YlaN, a UPF0358 family protein, is the target here; the chain shown may be one domain of it. The binder is a nanobody, a single antibody domain that usually meets its target through three loops, called CDR1, CDR2 and CDR3. Both chains are numbered sequentially from their first residue.

Target sequence: MASEMIVDHRQKAFELLKVDAEKILKLIRVQMDNLTMPQCPLYEEVLDTQMFGLSREIDFAVRLGLVDEKDGKDLLYTLERELSALHDAFTAK

Starting nanobody: QVQLVESGGGLVQAGGSLRLSCAASGFAVIFDSMYWYRQAPGKEREWVAAIQGGSDDTEYADSVKGRFTISRDNAKNTVYLQMNSLKPEDTAVYYCYVDKGGEYWGQGTQVTVSA

In silico complex, binder last:
């Protein structure tokens, strides 16, 4: 009973983190699709805030033993690659 | 809800090429491992290729290694299987698959390779 509940929560926790990662990815892709539009001056700050929030959720889930550290790092790495591509696209003009 | 829709199958002569597409909805393909399987008439469904979630690491069955390439277009939420140097033994229904708290399969797309 208790171990079955823990396994269920591990699966749920990681799926919830993926959902939150997908929300951030959508924000990144909206900005990538609109490189020629005037950028909101706060957009980078919004993305940085969202990334920090996700990192804190991941840290919490890892400390509870619900998510493996590697899986959490892989989620962040994927988003950081997408964010870096956005930054490179802006600087290339 | 998770859905997978394959397309791009058809009839092709041996030595030819086809590109299969798997359009995903209900999740972002960049975060999940995605797989291609195939089933020839009278045979069991067999694994063909995989691309890992979170990375772009790929794996292939020995029978297709060097001829098939799995790839992912994250912006289109689509996984591809590029099939080159096709052989009659590649004839099968090809399926896209993801394990996302349950097994999800597409309906399949027929590939027929004539001698």
């Amino acid at each position: 009973m208790a171990s079955e509940m823990i396994v269920d929560h591990r699966q749920k926790a990681f799926e919830l983190l993926k959902v939150d990662a997908e929300k951030i990815l959508k924000l990144i892709r909206v900005q990538m699709d609109n490189l020629t539009m005037p950028q909101c001056p706060l957009y980078e700050e919004v993305l940085d805030t969202q990334m920090f929030g996700l990192s804190r959720e991941i840290d919490f889930a890892v400390r509870l033993g619900l998510v493996d550290e590697k899986d959490g790092k892989d989620l962040l790495y994927t988003l950081e690659r997408e964010l870096s591509a956005l930054h490179d696209a802006f600087t290339a003009k | 809800q998770v859905q997978l829709v394959e397309s791009g199958g058809g009839l092709v002569q041996a030595g030819g090429s086809l590109r299969l597409s798997c359009a995903a909805s209900g999740f972002a393909v960049i975060f999940d491992s995605m797989y291609w399987y195939r089933q020839a008439p009278g045979k069991e469904r067999e694994w063909v290729a995989a691309i890992q979630g979170g990375s772009d690491d790929t794996e292939y069955a020995d029978s297709v290694k060097g001829r098939f390439t799995i790839s992912r277009d994250n912006a289109k939420n689509t996984v591809y299987l590029q099939m080159n140097s096709l052989k009659p033994e590649d004839t099968a229904v090809y399926y896209c698959y993801v394990d996302k708290g349950g097994e999800y399969w597409g309906q399949g797309t027929q590939v027929t390779v004539s001698a």

The site in question is a helical surface of the target that includes Gln11, Lys12, Glu15, Lys18, Ala21, Glu22, Leu25, Arg29, Asp74, Leu75, Thr78, Leu79 and Arg81. It mixes acidic, basic and polar side chains with a few greasy ones. The structures and the binding outcomes described here are all computed; none has been measured. For the starting nanobody, the modelling gives no placement on the target that can be trusted, so early explanations are thin. The starting nanobody is the first running best, and each mutant is compared with the running best of its moment.

### A28Y

Briefly: A28Y and binding? No real effect is predicted, and the running best stays as it is. Position 28 is in the binder's CDR1, where the substitution trades a tiny side chain for a large aromatic one. Neither version has a reliable modelled pose, so no contact can account for the flat result.

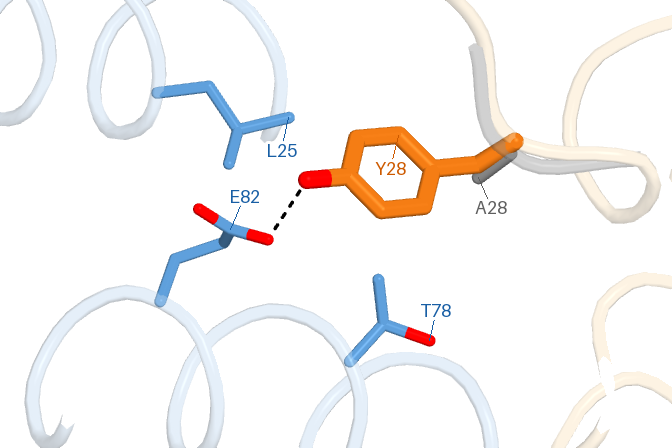
Close-up of A28Y, with the old side chain in gray, the new one in orange and the target's Leu25, Thr78 and Glu82 in blue. The close-ups each come from a single predicted structure, whose polar contacts are dashed; a bond that most other predictions lack is treated as absent in the text.

### D56L

Tell me if D56L compromises binding. Yes, binding is predicted to be compromised, and the running best is kept. The substitution replaces an acidic CDR2 side chain with a greasy one. With no dependable pose before or after, the contacts don't say why this costs anything.

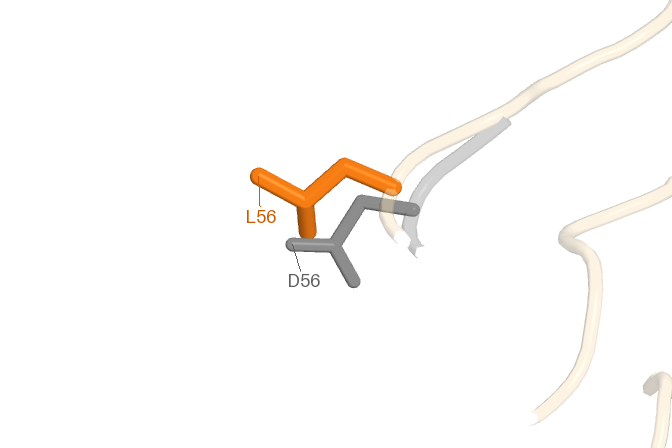
Close-up of D56L, where no target residue is close enough to be drawn.

### F31R with G54Q

In a hypothetical where the running best acquires F31R and G54Q, which direction would binding move? Downward, most likely, according to the prediction; neither substitution is carried forward. The first puts a charged chain in place of an aromatic ring in CDR1, and the second gives a bare CDR2 glycine a polar side chain. Losing the ring may matter, but the pose is uncertain and the two changes can't be separated.

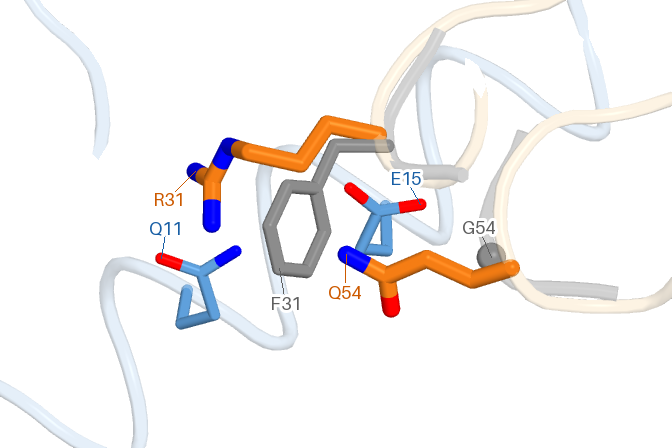
Close-up of F31R and G54Q, with the target's Gln11 and Glu15.

### A28E with F31T and D32E

Is binding to the target worse or better with A28E, F31T and D32E together? Worse, by prediction, so the running best is unchanged. All three positions are in CDR1. Ala28 becomes acidic, Phe31 becomes small and polar, and Asp32 keeps its charge on a longer chain. The loss of aromatic surface at position 31 is one possible reason, though no trustworthy contacts exist to test it, and any of the three could be to blame.

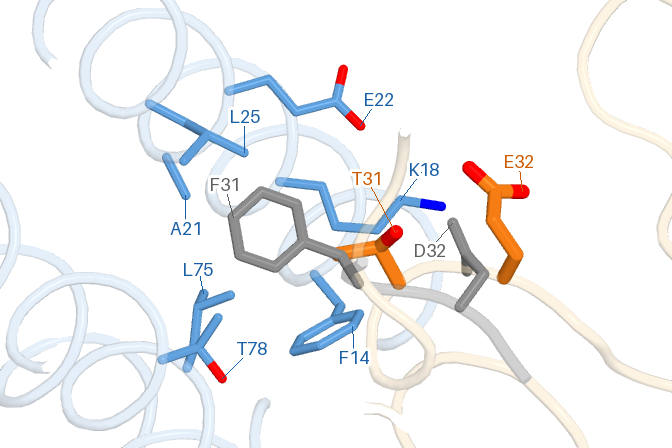
Close-up of F31T and D32E, with the target's Phe14, Lys18, Ala21, Glu22, Leu25, Leu75 and Thr78.

### F27Y with F31M and G54R

Is the mutant with F27Y, F31M and G54R an improvement over the running best for binding the target? No, it is predicted to be a step backward, and it is set aside. In CDR1, Phe27 gains a hydroxyl group and Phe31 becomes methionine, which is greasy but not aromatic. In CDR2, Gly54 becomes a long, positively charged arginine. If position 31 needs a ring, methionine would not supply it; that remains a guess, because the placement is unreliable and three changes arrive at once.

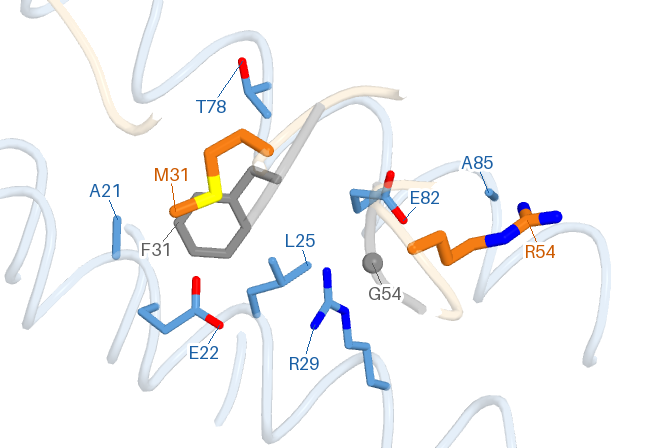
Close-up of F31M and G54R, with the target's Ala21, Glu22, Leu25, Arg29, Thr78, Glu82 and Ala85.

### G101L

Briefly: G101L and binding? It is predicted to improve it, by a large margin, and this mutant becomes the running best. Position 101 is in CDR3. As glycine it has no side chain to offer and no reliable contacts; as leucine it nestles against the target's Gln11, Lys12 and Glu15. The likely benefit is nonpolar bulk that can cover the carbon-rich parts of those longer side chains. Because this is a single substitution, the predicted gain belongs to it alone.

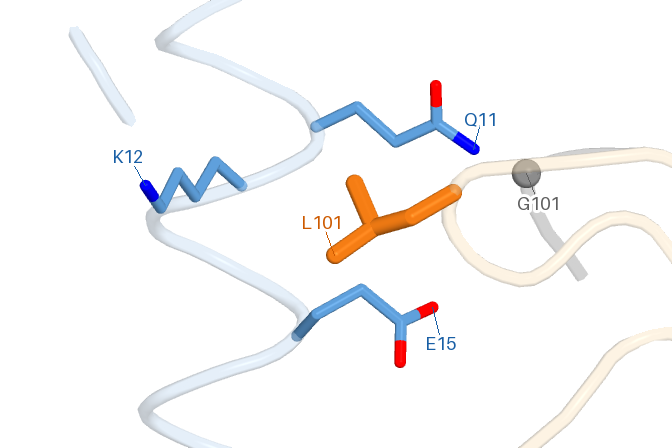
Close-up of G101L, with the target's Gln11, Lys12 and Glu15.

### I30W with D99H

Tell me if I30W and D99H compromise binding. Yes, binding is predicted to be badly compromised, and the running best stands. In that running best, the binder's Ile30 in CDR1 rests against the target's Thr78, while its Asp99 in CDR3 hydrogen-bonds to Gln11. With tryptophan and histidine there, the model no longer settles on a believable pose. Tryptophan may simply be too bulky for the space isoleucine fills, but the pair can't be untangled.

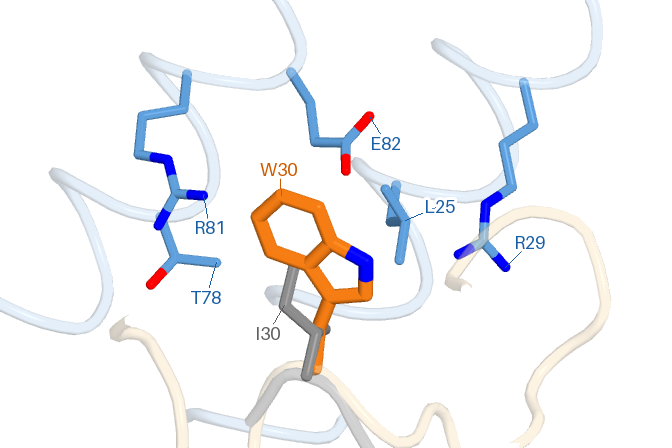
Close-up of I30W, with the target's Leu25, Arg29, Thr78, Arg81 and Glu82.

### D32N with G53A and G54N

In a hypothetical where the running best acquires D32N, G53A and G54N, which direction would binding move? Upward, most likely, says the prediction, and all three substitutions are carried forward. In CDR1, the binder's Asp32 forms a salt bridge with the target's Lys18 but also sits near the acidic Glu15 and Glu22. Asn32 gives up the salt bridge, keeps a hydrogen bond to Lys18 and sheds the negative charge. In CDR2, Gly54 has only a backbone hydrogen bond to Thr78; Asn54 lies against Asp74, hydrogen-bonds to Thr78 and makes a backbone hydrogen bond to Arg81. Position 53 has no lasting target contact either way, and the binder's Asp99 loses its bond to Gln11. Relief from like-charge repulsion plausibly helps, but the credit can't be divided.

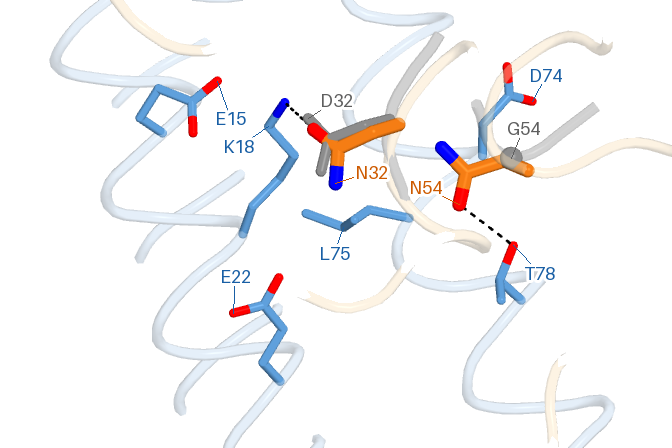
Close-up of D32N and G54N, with the target's Glu15, Lys18, Glu22, Asp74, Leu75 and Thr78.

### F27Y with I30E and K100L

Is binding to the target worse or better with F27Y, I30E and K100L? Far worse, by prediction, and the running best remains. Beforehand, the binder's Phe27 only grazes Glu22, Ile30 sits against Thr78, and Lys100 in CDR3 makes a salt bridge with Glu15 despite having the target's Lys18 nearby. Afterward, none of the three has a dependable contact. Leucine carries no charge to pair with Glu15, which may be part of the damage, though the other two changes share suspicion.

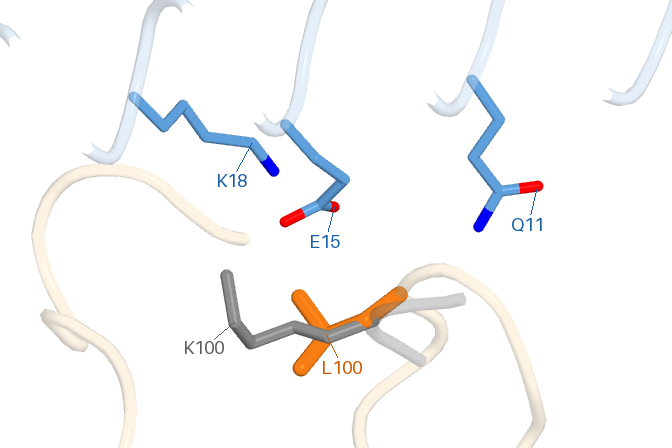
Close-up of K100L, with the target's Gln11, Glu15 and Lys18.

### S33N with D99Y and L101G

Is the mutant with S33N, D99Y and L101G an improvement over the running best for binding the target? No, it is predicted to be a large step backward, and it is dropped. Position 33, in CDR1, has no stable target contact in either version. In CDR3, residue 99 swaps a faint touch on Glu15 for one on Gln11, while residue 101 goes from covering Gln11, Lys12 and Glu15 to merely brushing Glu15. The binder's Lys100 also stops packing against Glu15. Glycine has no side chain to cover that patch, a probable contributor within a joint change.

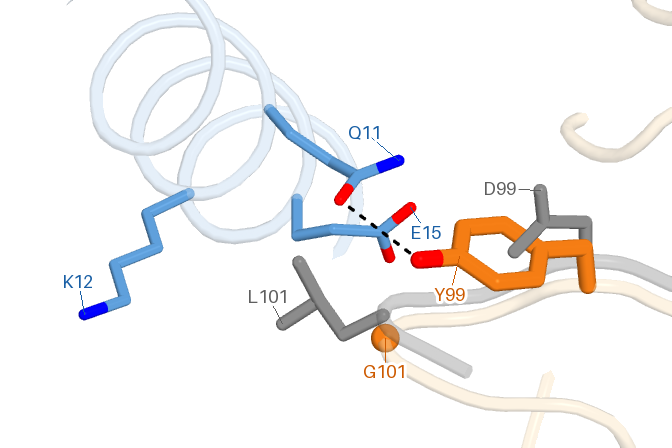
Close-up of L101G and D99Y, with the target's Gln11, Lys12 and Glu15.

### A28K with K100E and L101G

Briefly: A28K, K100E, L101G and binding? Together they are predicted to impair it severely, so the running best holds. Before the change, the binder's Ala28 packs against the target's Glu22 and makes a backbone hydrogen bond to it, Lys100 pairs with Glu15, and Leu101 covers Gln11, Lys12 and Glu15. Afterward, no believable pose preserves any of this. Glutamate at position 100 would put a negative charge where the target already has one, a likely but unisolated problem.

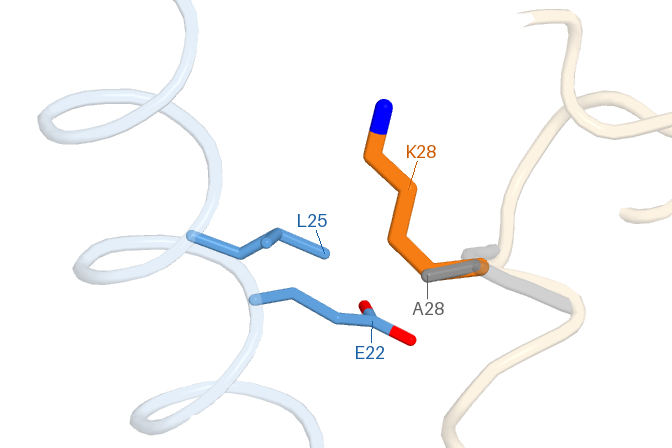
Close-up of A28K, with the target's Glu22 and Leu25.

### Q52K

Tell me if Q52K compromises binding. No, binding is predicted to stay intact, about level with the running best, which is kept. The substitution adds a positive charge in CDR2, but neither glutamine nor lysine holds a steady contact with the target there. A side chain that doesn't engage the target would be expected to matter little.

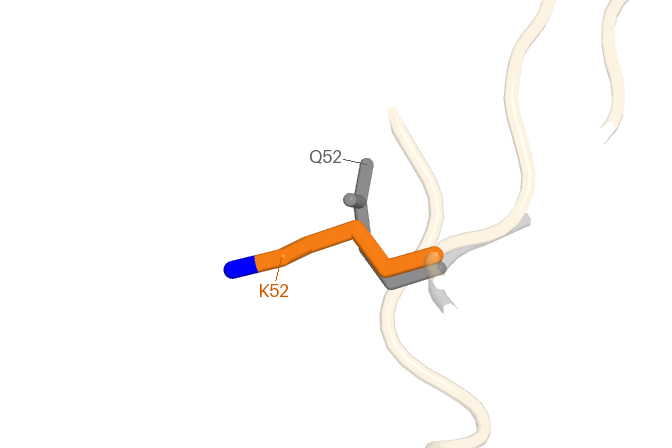
Close-up of Q52K, where no target residue is close enough to be drawn.

### N54G with L101G

In a hypothetical where the running best acquires N54G and L101G, which direction would binding move? Far downward, most likely, on the model's account, and neither is adopted. The binder's Asn54 gives up its packing on Asp74 and its hydrogen bonds to Thr78 and Arg81, leaving a glycine that just skims the last two. Leu101's cover over Gln11, Lys12 and Glu15 shrinks to light touches on Gln11 and Glu15. Removing two side chains plausibly strips contact from both loops, but their separate costs stay unknown.

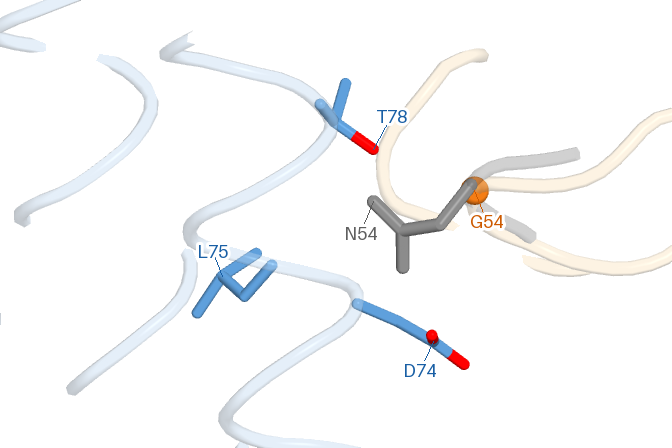
Close-up of N54G, with the target's Asp74, Leu75 and Thr78.

### S33D with D99E

Is binding to the target worse or better with S33D and D99E? Better, by prediction, and this mutant becomes the running best. The contacts don't explain it. Residue 33 in CDR1 has no steady target contact as serine or as aspartate, and residue 99 in CDR3 loses even its slight touch on Glu15 when aspartate becomes the longer glutamate. The gain belongs to the pair, with its cause open.

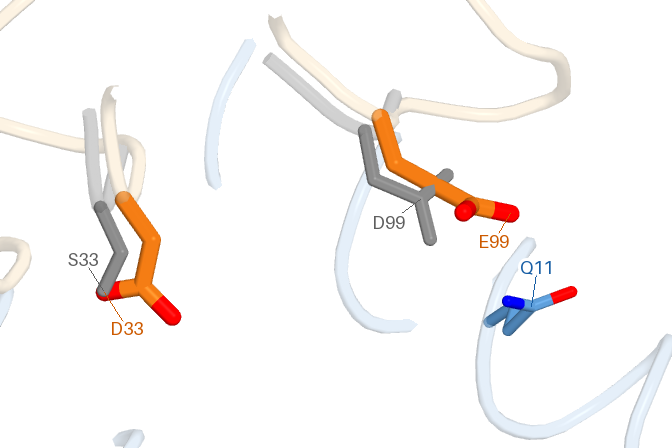
Close-up of D99E and S33D, with the target's Gln11.

### F27R with L101I

Is the mutant with F27R and L101I an improvement over the running best for binding the target? No, it is predicted to be far worse, and the running best stays. The binder's Phe27 barely reaches Glu22, whereas Leu101 covers Gln11, Lys12 and Glu15; with both replaced, no reliable pose remains. Isoleucine is as greasy as leucine but differently branched, so shape may matter at 101. The arginine could equally be responsible.

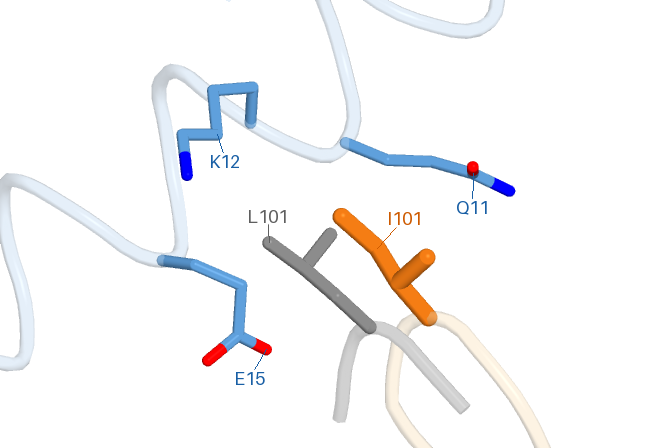
Close-up of L101I, with the target's Gln11, Lys12 and Glu15.

### N54Y

Briefly: N54Y and binding? It is predicted to impair it badly, and the running best is retained. The binder's Asn54 packs on Asp74 and hydrogen-bonds to Thr78. Tyr54 still packs on Asp74 and adds Leu75, but the bond to Thr78 is gone. The binder's Phe31 gains a backbone hydrogen bond to Lys18, which evidently doesn't compensate in the prediction. A compact polar side chain seems to suit this spot better than a large ring.

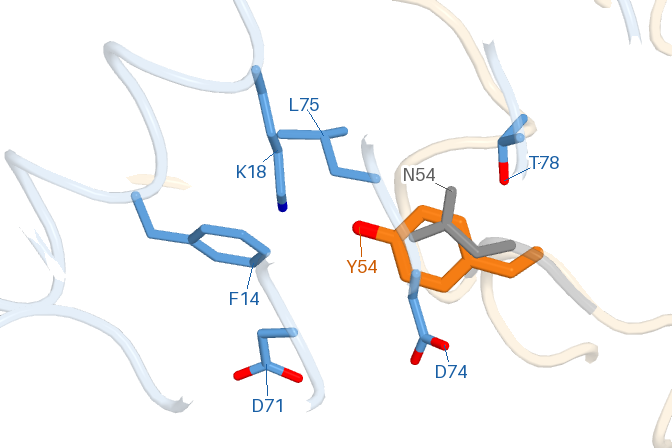
Close-up of N54Y, with the target's Phe14, Lys18, Asp71, Asp74, Leu75 and Thr78.

### What this target wants from a binder

The overall best design carries G101L, D32N, G53A, G54N, S33D and D99E. It is predicted to bind far better than the starting nanobody, with a confident modelled interface.

Best design: QVQLVESGGGLVQAGGSLRLSCAASGFAVIFNDMYWYRQAPGKEREWVAAIQANSDDTEYADSVKGRFTISRDNAKNTVYLQMNSLKPEDTAVYYCYVEKLGEYWGQGTQVTVSA

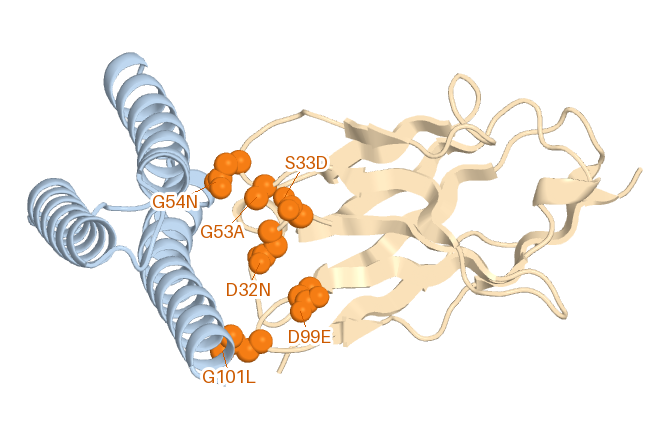
The whole complex, with the target in pale blue, the binder in pale orange and the side chains that differ from the start as orange spheres.

The predictions favor leucine at binder position 101, over the target's Gln11, Lys12 and Glu15. Adding it alone brings a large gain, and every mutant that removes it does far worse, though always with other changes. Next to it, they favor a positive charge at position 100 to pair with Glu15; leucine and glutamate there appear only in failing combinations.

In CDR1, Phe31 spans Lys18, Ala21, Glu22, Leu25, Leu75, Thr78 and Leu79 in the best design. Arginine, threonine and methionine all accompany losses, which supports keeping an aromatic ring, although none was tried alone. Ile30 supplies a modest greasy contact with Thr78, and tryptophan or glutamate there coincides with large losses. Small Ala28 fits against Glu22; tyrosine is neutral in the starting design, while charged replacements appear only in losing groups. Asn32 reaches Lys18 without adding negative charge near Glu15 and Glu22, but its benefit comes bundled.

In CDR2, position 54 favors asparagine, which meets Asp74 and Thr78. Tyrosine alone is much worse, and glycine, glutamine and arginine fare no better in their combinations. Position 52 tolerates lysine, while Asp56 is best left alone for reasons the contacts don't show. The paired acids at 33 and 99 are worth keeping together, with their mechanism unresolved. Above all, the predictions advise against stripping side chains from the CDR3 contact, reversing the charge that faces Glu15, or forcing bulk into position 54.